# Mutating an antibody against a universal stress protein

The target is a universal stress protein from Desulfovermiculus: MESADLSIRGERILVALDGSAPSNQALERAISLAKKCEKCRGKIFLIRVLEMSGQEDEGAEGQNRLVEDMKKNLGQIEQEVKKQGLECESTVYTGPQIAPLIVQEAKDKDIDIIAMGTHGWTGETAIVAMGSVARKVLCTSPCPVLIIPPNISEQKQAECTRS

The starting antibody Fv, numbered sequentially along each chain, is: VH: EVQLVESGGGLVQPGKSLKLSCEASGFDEDVYQDHWVRQAPGRGLESVAYISVLPIIIKYADAVKGRFTVSRDNAKNLLFLQMNILKSEDTAMYYCARQIDGQLYWGQGTMVTVSS VL: DIQMTQSPSSLPASLGDRVTINCQASQDIGGYLNWYQQKPGKAPKLLIYYASNLADGVPSRFSGSGSGRDSSFTISSLESEDIGSYYCQQSLQDLLTFGPGTKLEIK

Structure prediction before any mutation:
């Protein structure tokens, strides 16, 4: 009879990627965090959301190819994460609103921490301004949110303050 | 004290190859990104290559894609740039730079001259 | 790919002058923009990060502002040690892009 190795559950971290340096830095920090438990196995969940509001498209075939290209890119990143000794899975969603899809994925996958950057390609300006996606996730998240600001050494997290 | 030291530059004929090295010391961060940035004489700064650590992501400027390869030996704290099929327009001072928390730490540079 | 431009390309100025250098990105980069000073024969030195934040040890006469596609860098009162080349640089993409530079000279 083969004995099972019952590992301590490691961190389950959802990383929202949009191709920007801040989102890639969020991934790097998530991996560093997940690796801190030497005797447990952390898992990285990659999510990319293509915002589609039902506007006129380039054709259904064109949109499908964009989604397939995103899946290929995400699959490559997934393999690089697995080389770090972590479990990893990735998902591409399409939908009218990015933040609710990220939050729902966090609920569906029993996520311990959401990691994301403060800005993406459509982000706002200045250090005090957050992208609208990051703000909405921070305020509605079922779990802690790790926000990577543009230039930090002392502040690696930001949370939505509630009253 | 953190330090980056480039080496391997020199005079080389067009079409030939050259390998640059960058030795990093004094850094103890586990999350960072490394860059190769070049500057032709009397010209501005041009990023050449990017490599991250966790996970490894590699990017190249269009002008060098297919000819240059960035790599790293973490055990020896070395960053490399393999430059193949060198052209006269590759003549420049080559800097390595390490990005930690959005800030770049620069080496002193190594000169590459491509001339027939 | 994000392209960066700067103006002016050359800026002769007198000691004590207020000087301003402009930078434009080809698309919205938010505040992901840095400013560097480079002395001849030296590596670049960070002056301003995230558009408007002063790097450690940088004199308060240096400042930056702007966001999106348009940013500016200002020296409130030029000193002789400020001579050199100035570069803006976007940090929104993994592969960095620098502006073409502005050469600041004393008249």
């Amino acid at each position: 009879m083969e004995s099972a190795d019952l590992s301590i559950r490691g961190e389950r971290i959802l990383v929202a990627l949009d191709g920007s340096a801040p989102s890639n830095q969020a991934l790097e920090r998530a991996i560093s965090l997940a690796k801190k438990c030497e005797k447990c196995r952390g898992k990285i969940f990659l999510i990319r959301v293509l915002e589609m509001s039902g506007q006129e498209d380039e054709g259904a075939e064109g949109q499908n190819r964009l989604v397939e290209d995103m899946k290929k890119n995400l699959g490559q990143i997934e393999q690089e994460v697995k080389k770090q000794g972590l479990e990893c899975e990735s998902t591409v969603y399409t939908g009218p609103q990015i933040a609710p899809l990220i939050v729902q994925e966090a609920k569906d996958k029993d996520i311990d921490i959401i990691a994301m950057g403060t800005h993406g390609w459509t982000g706002e300006t200045a250090i005090v301004a957050m992208g609208s996606v990051a703000r909405k996730v921070l305020c509605t998240s079922p779990c802690p949110v790790l926000i990577i600001p543009p230039n930090i050494s002392e502040q690696k997290q930001a949370e939505c303050t509630r009253s | 004290e953190v330090q980056l030291v480039e080496s391997g530059g020199g005079l080389v004929q067009p079409g030939k190859s050259l390998k640059l090295s960058c030795e990093a010391s004094g850094f103890d961060e586990d999350v960072y990104q490394d860059h190769w940035v070049r500057q032709a004489p009397g010209r501005g700064l041009e990023s050449v290559a990017y490599i991250s650590v966790l996970p490894i992501i590699i990017k190249y400027a269009d002008a060098v894609k297919g000819r240059f390869t960035v790599s790293r030996d973490n055990a020896k704290n070395l960053l490399f740039l393999q430059m193949n099929i060198l052209k006269s327009e590759d003549t420049a001072m080559y800097y390595c730079a390490r990005q930690i928390d959005g800030q770049l730490y620069w080496g002193q540079g190594t000169m590459v001259t491509v001339s027939s | 790919d994000i392209q960066m431009t700067q103006s002016p390309s050359s800026l002769p100025a007198s000691l004590g002058d207020r000087v301003t250098i402009n930078c434009q990105a080809s698309q919205d980069i938010g505040g992901y923009l840095n400013w560097y000073q480079q002395k001849p024969g030296k590596a670049p030195k960070l002056l301003i990060y995230y558009a408007s934040n002063l790097a450690d040890g940088v004199p308060s006469r240096f400042s930056g502002s702007g966001s999106g596609r348009d940013s500016s860098f200002t020296i409130s009162s030029l000193e002789s040690e400020d001579i050199g080349s100035y570069y803006c640089q976007q940090s929104l993409q993994d592969l960095l892009t620098f502006g073409p530079g502005t050469k600041l000279e004393i008249k």

All structures and binding outcomes here are computational predictions, and none comes from an assay.

## Heavy CDR-H2 and light CDR-L3

Q: Step 1 changes V to S at heavy position 53, where valine only grazes target E28 and Q84. How does this compare with the starting design?

A: Predicted affinity increases, and this variant becomes the running best. Serine makes no lasting target contact, and heavy L54 loses its packing against target E28 and S32, so the contacts do not explain the gain.

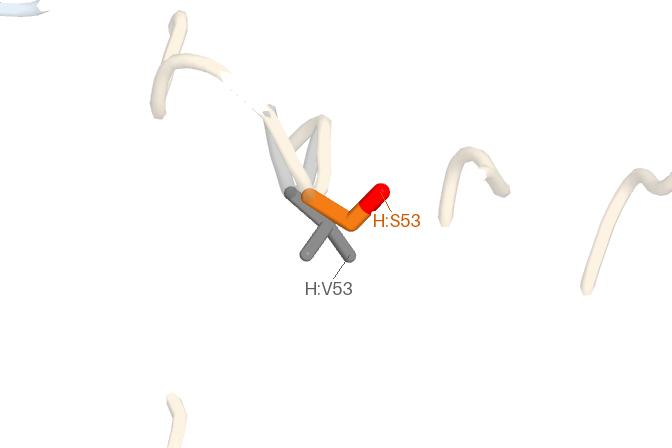
V to S at heavy position 53, with the old side chain gray and the new one orange; target residues, blue in close-ups, are too distant to appear. Throughout, dashed lines are the polar contacts of just the one model drawn; the discussion ignores those that don't recur across predictions.

Q: Light D94 hydrogen-bonds to target N24. What happens when step 2 changes D to N at this position?

A: The variant is predicted to bind much more weakly and is dropped. It cannot be placed reliably on the target. Because asparagine has nearly the shape of aspartate, the negative charge or the second acceptor oxygen may be what matters.

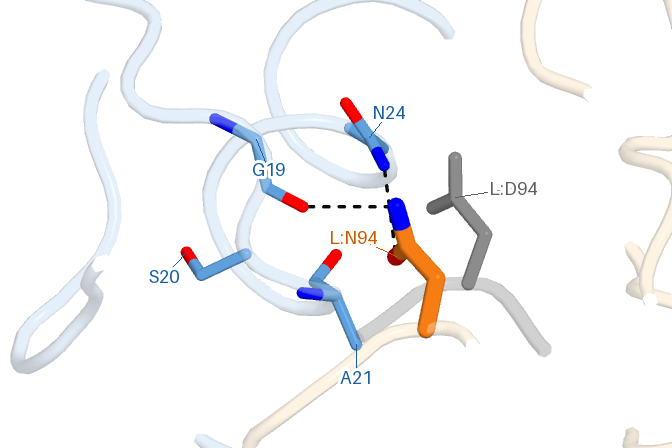
D to N at light position 94, beside target S20, A21 and N24.

Q: Step 3 combines S to Y at heavy position 52 with P to I at heavy position 55. The serine brushes target E28, while the proline rests against target L27, I31, E80 and V81. How does the pair fare?

A: It is expected to reduce affinity, so neither mutation is kept. Tyrosine lies against target N24 and E28. Isoleucine retains target L27 and E80 and forms a backbone hydrogen bond to E28, but loses I31 and V81. That lost hydrophobic packing may contribute, though either mutation could be responsible.

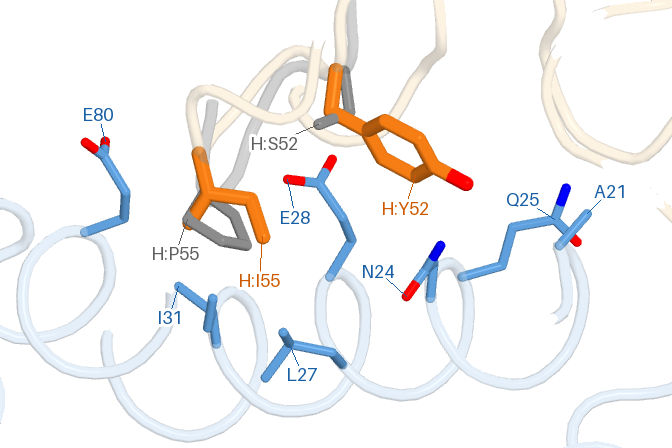
S to Y at heavy position 52 and P to I at heavy position 55, near target N24, L27, E28, I31 and E80.

Q: Heavy D30 hydrogen-bonds to target S32, and heavy L54 sits against target I31 and Q84. What follows in step 4 from D to K at position 30 and L to V at position 54?

A: Predicted affinity decreases sharply, and the running best stands. No dependable pose emerges. Reversing a charge and shortening a hydrophobic side chain could each disturb the fit.

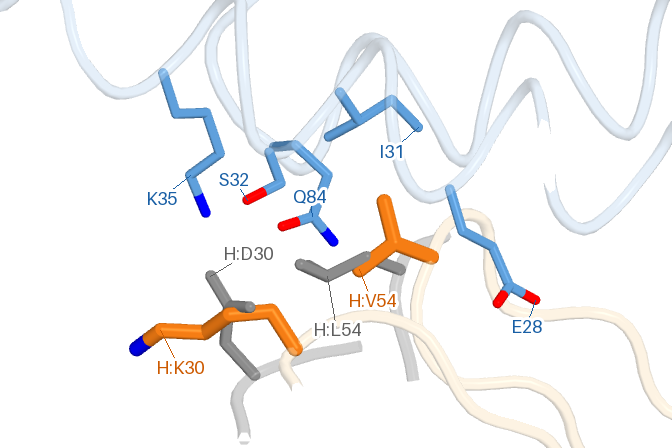
D to K at heavy position 30 and L to V at heavy position 54, laid onto the earlier pose near target I31, S32, K35 and Q84.

## Aromatic and hydrophobic side chains around the site

Q: Step 5 changes Y to V at light position 50, in CDR-L2, where the ring leans on target P150. What is the effect?

A: This variant is expected to be a weaker binder and is set aside. Valine touches target P150 and N151, while heavy D30 loses its hydrogen bond to target S32. A broad aromatic face probably suits the proline ring better than a small branched group does.

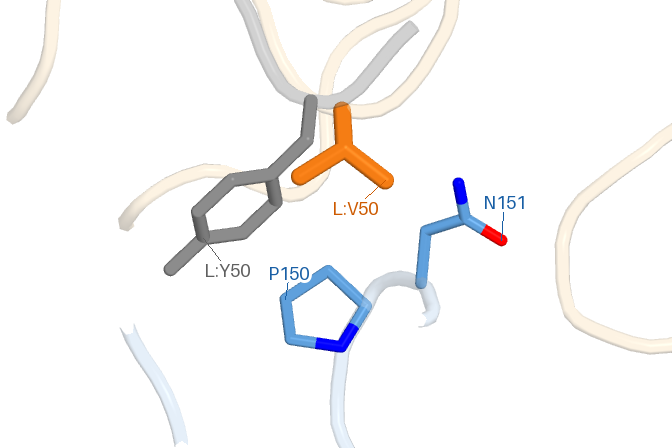
Y to V at light position 50, near target P150 and N151, with the old binder laid onto the new pose.

Q: Step 6 pairs Y to W at heavy position 32, which skims target E28, with D to Q at light position 94, which hydrogen-bonds to target N24. What results?

A: The pair is expected to reduce affinity greatly and is discarded. Its placement is too uncertain to assign contacts. Removing the aspartate may hurt as in step 2, but the bulkier tryptophan could also contribute.

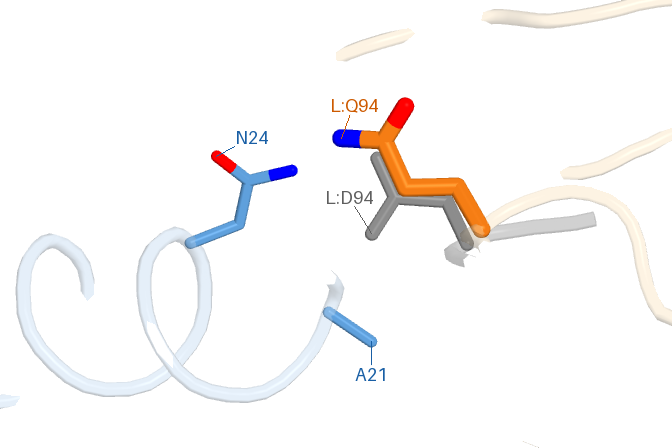
D to Q at light position 94, laid onto the earlier pose beside target A21 and N24.

Q: Heavy Y50, in CDR-H2, has only marginal contact with target E28. What does Y to K at this position do in step 7?

A: Predicted affinity decreases steeply, so tyrosine stays. Lysine could in principle pair with glutamate, but no reliable pose supports that. The ring may instead help hold the binding loops in shape.

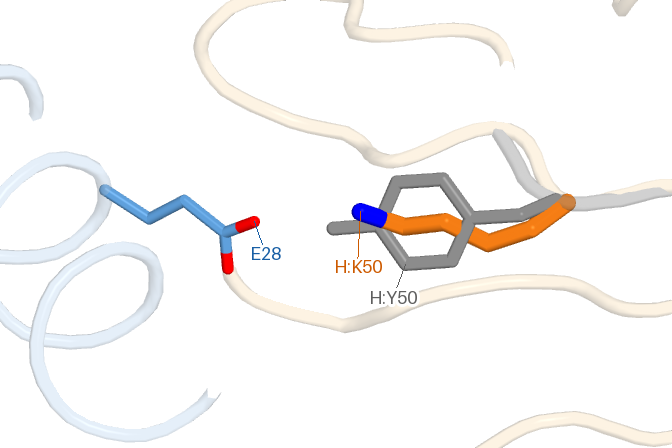
Y to K at heavy position 50, with target E28.

Q: Step 8 brings L to K at heavy position 54 and I to Y at heavy position 56. The leucine contacts target I31 and Q84, and the isoleucine just reaches target E80. How does the design respond?

A: It is predicted to bind more weakly, and the running best is unchanged. The pose is unresolved. A charge beside hydrophobic target I31 may be unfavorable, although this step cannot separate the two mutations.

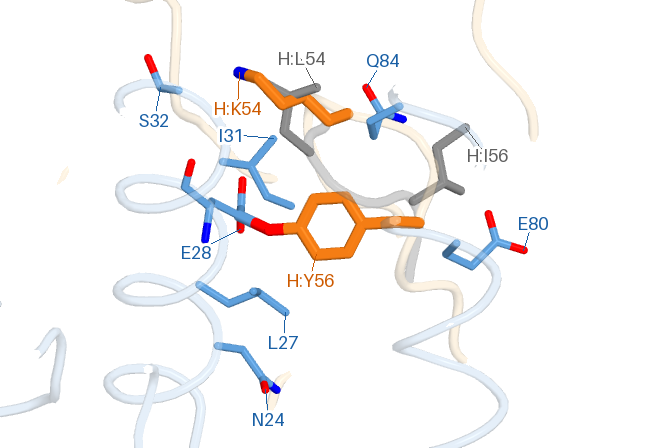
L to K at heavy position 54 and I to Y at heavy position 56, near target E28, I31, E80 and Q84.

## The light-chain loops and heavy CDR-H1

Q: Light G31, in CDR-L1, has no persistent contact with the target. What comes of G to I at this position in step 9?

A: The variant is predicted to bind much more tightly and becomes the running best, with heavy S53 carried along. Isoleucine nestles against target H119, A126 and P149, probably filling space that glycine leaves empty.

The pose also moves. Heavy Q33 gains packing with target Q25, and light Y50 with target P149. Heavy L54 trades target Q84 for S32, while heavy P55 leaves target V81 and light Y32 leaves target P150.

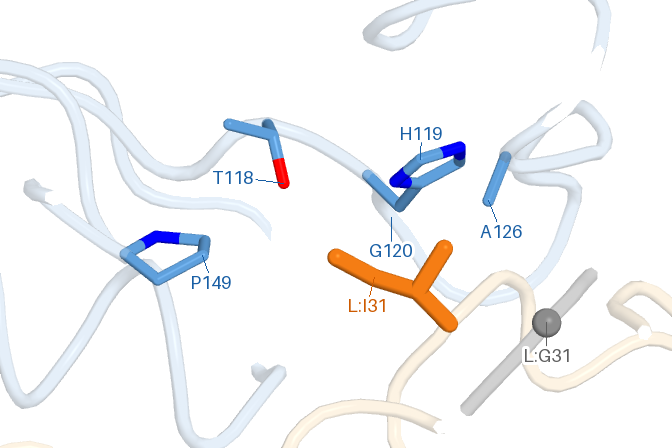
G to I at light position 31, among target T118, H119, G120, A126 and P149.

Q: Light Y50 now rests on target P149. How does Y to W at this position compare in step 10?

A: Predicted affinity is essentially unchanged, and tyrosine is retained. Tryptophan covers target P149 and P150, but light S67 loses its packing and hydrogen bond with target A126. These changes may cancel out. Together with step 5, this suggests that either large aromatic ring serves here.

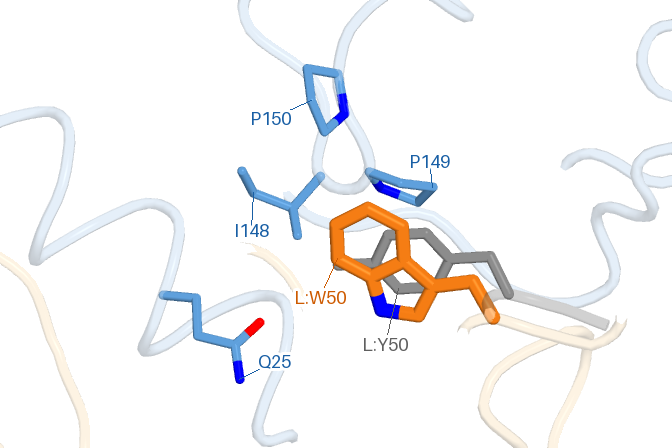
Y to W at light position 50, near target Q25, I148, P149 and P150.

Q: Step 11 joins Y to F at heavy position 32 with L to N at light position 92. The tyrosine grazes target E28. The leucine lies against target S20, P22 and W121, and its backbone hydrogen-bonds to that of target A21. What happens?

A: The pair is expected to enhance affinity, and both mutations enter the running best. Phenylalanine has no stable target contact, and asparagine keeps only the backbone bond.

In a shifted pose, heavy S52 hydrogen-bonds to target E28, and heavy S52 and L54 replace heavy Q33 in packing against it. Heavy L54 loses target S32, and heavy P55 loses target L27. The gain may come from this rearrangement, but neither mutation can be credited alone.

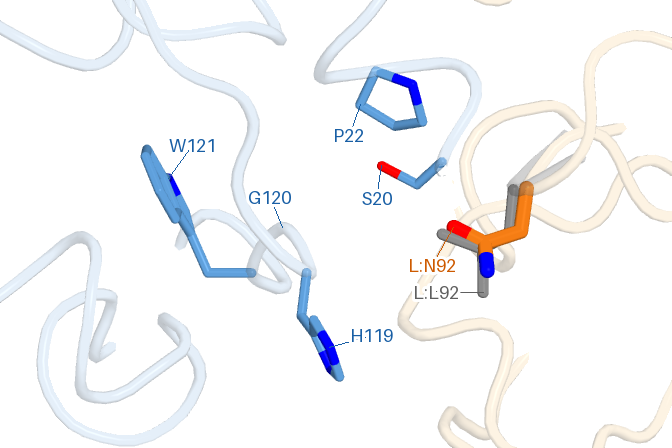
L to N at light position 92, near target S20, P22, H119 and W121.

## Heavy CDR-H2 and the surrounding loops

Q: Heavy S53 lightly touches target E28, and light Y50 lies on target P149. What does step 12 yield with S to Y at heavy position 53 and Y to V at light position 50?

A: The result is expected to be a much weaker binder and is not kept. The new tyrosine makes a backbone hydrogen bond to target E28, while valine scarcely reaches target N151. Light Y32 gains target P150, but heavy D30 loses target S32, and heavy V31 loses target E28 and R29. Loosening CDR-H1 and removing the light-chain ring may both contribute.

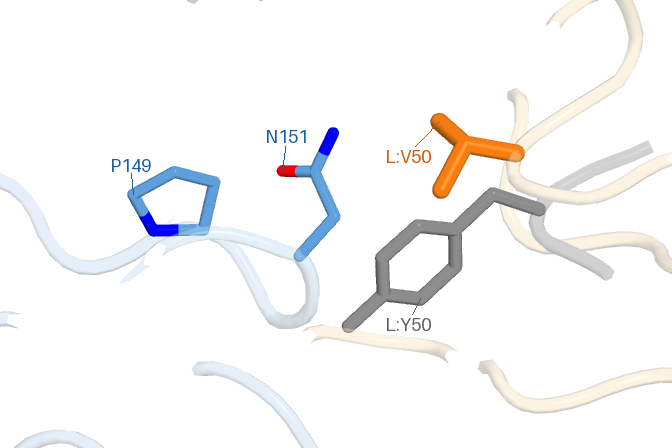
Y to V at light position 50, with target P149 and N151.

Q: Step 13 makes I to S at heavy position 57, which sits against target N24, and D to N at light position 28, which brushes target H119. What is the outcome?

A: Predicted affinity decreases, and both are left behind. Serine holds no regular contact, and asparagine only skims target G123. Light I31 loses a backbone hydrogen bond with target H119, and packing is lost between heavy S52 and target E28 and between light Y32 and target P149. The cost may be spread across both chains.

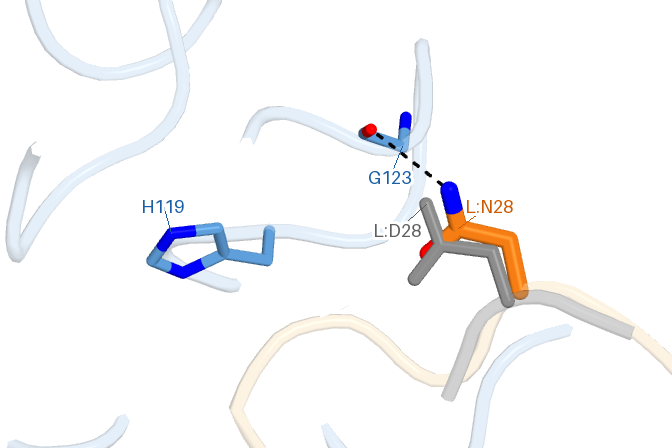
D to N at light position 28, near target H119 and G123.

Q: Step 14 changes only S to Y at heavy position 53, at the fringe of target E28. How does it do alone?

A: It is predicted to bind more weakly, so serine remains. The backbone bond to target E28 appears again and the pose shifts, bringing heavy L54 to target Q84, heavy I57 to target I77 and light Y50 to target P150. However, heavy D30 loses target S32, and heavy V31 and S52 stop packing against target E28. The bulky ring probably displaces its neighbors. The larger drop in step 12 suggests that light V50 adds its own penalty.

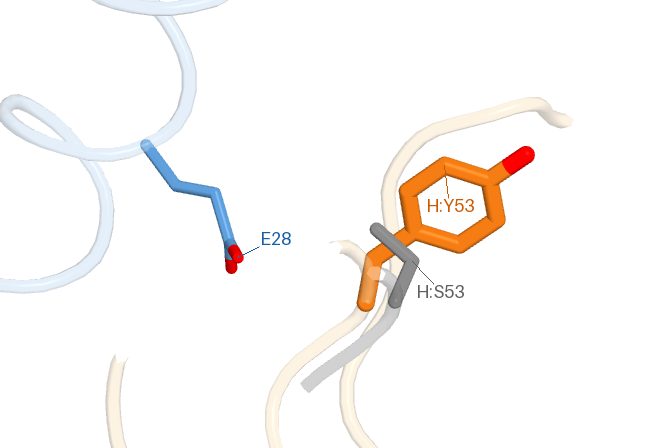
S to Y at heavy position 53, beside target E28.

Q: Heavy D30 hydrogen-bonds to target S32, while heavy S52 both touches and hydrogen-bonds to target E28. What do D to S at position 30 and S to L at position 52 do in step 15?

A: They are expected to reduce affinity substantially, and the running best holds. There is no trustworthy pose to inspect. Leucine lacks a hydroxyl for target E28, and serine may be too short to reach target S32, so either could be at fault.

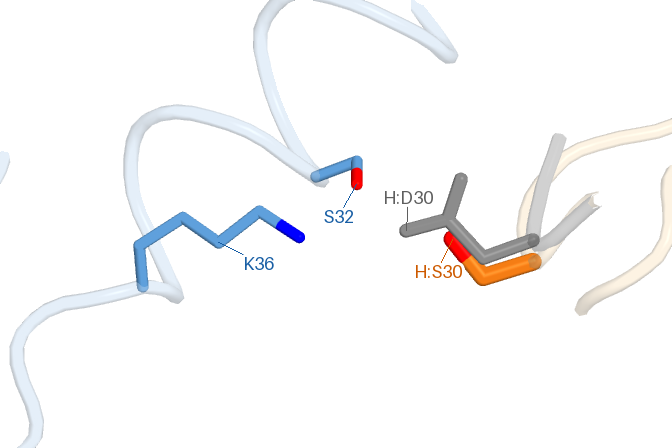
D to S at heavy position 30, laid onto the earlier pose near target S32 and K36.

## The whole interface

The overall best comes from step 11 and is predicted to bind much more tightly than the start. It carries V to S at heavy position 53, Y to F at heavy position 32, G to I at light position 31 and L to N at light position 92.

Its sequence is: VH: EVQLVESGGGLVQPGKSLKLSCEASGFDEDVFQDHWVRQAPGRGLESVAYISSLPIIIKYADAVKGRFTVSRDNAKNLLFLQMNILKSEDTAMYYCARQIDGQLYWGQGTMVTVSS VL: DIQMTQSPSSLPASLGDRVTINCQASQDIGIYLNWYQQKPGKAPKLLIYYASNLADGVPSRFSGSGSGRDSSFTISSLESEDIGSYYCQQSNQDLLTFGPGTKLEIK

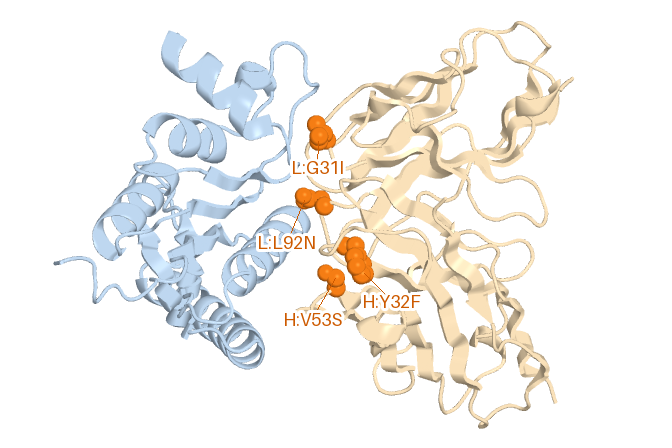
The final complex, with the target pale blue, the binder pale orange and side chains that differ from the start as orange spheres.

Along the target's helices, the predictions favor polar partners beside hydrophobic packing. Hydrogen bonds link heavy D30, Q33 and S52 to target S32, Q25 and E28, respectively, and light D94 to target N24. Heavy D101 forms a salt bridge with target R29. Heavy V31, L54, I56 and I57 supply aliphatic surface across target N24, E28, R29, I31, E80 and Q84.

Against the target's loops, they favor hydrophobic light I31, which ends up on target G120 and W121 with a backbone bond to H119. Aromatic light Y32 and Y50 meet target P149, and light N92 holds target A21 through its backbone.

They also favor a small serine at heavy position 53 over valine or tyrosine. The other single changes to avoid, on these predictions, are asparagine in place of light D94, valine in place of light Y50 and lysine in place of heavy Y50.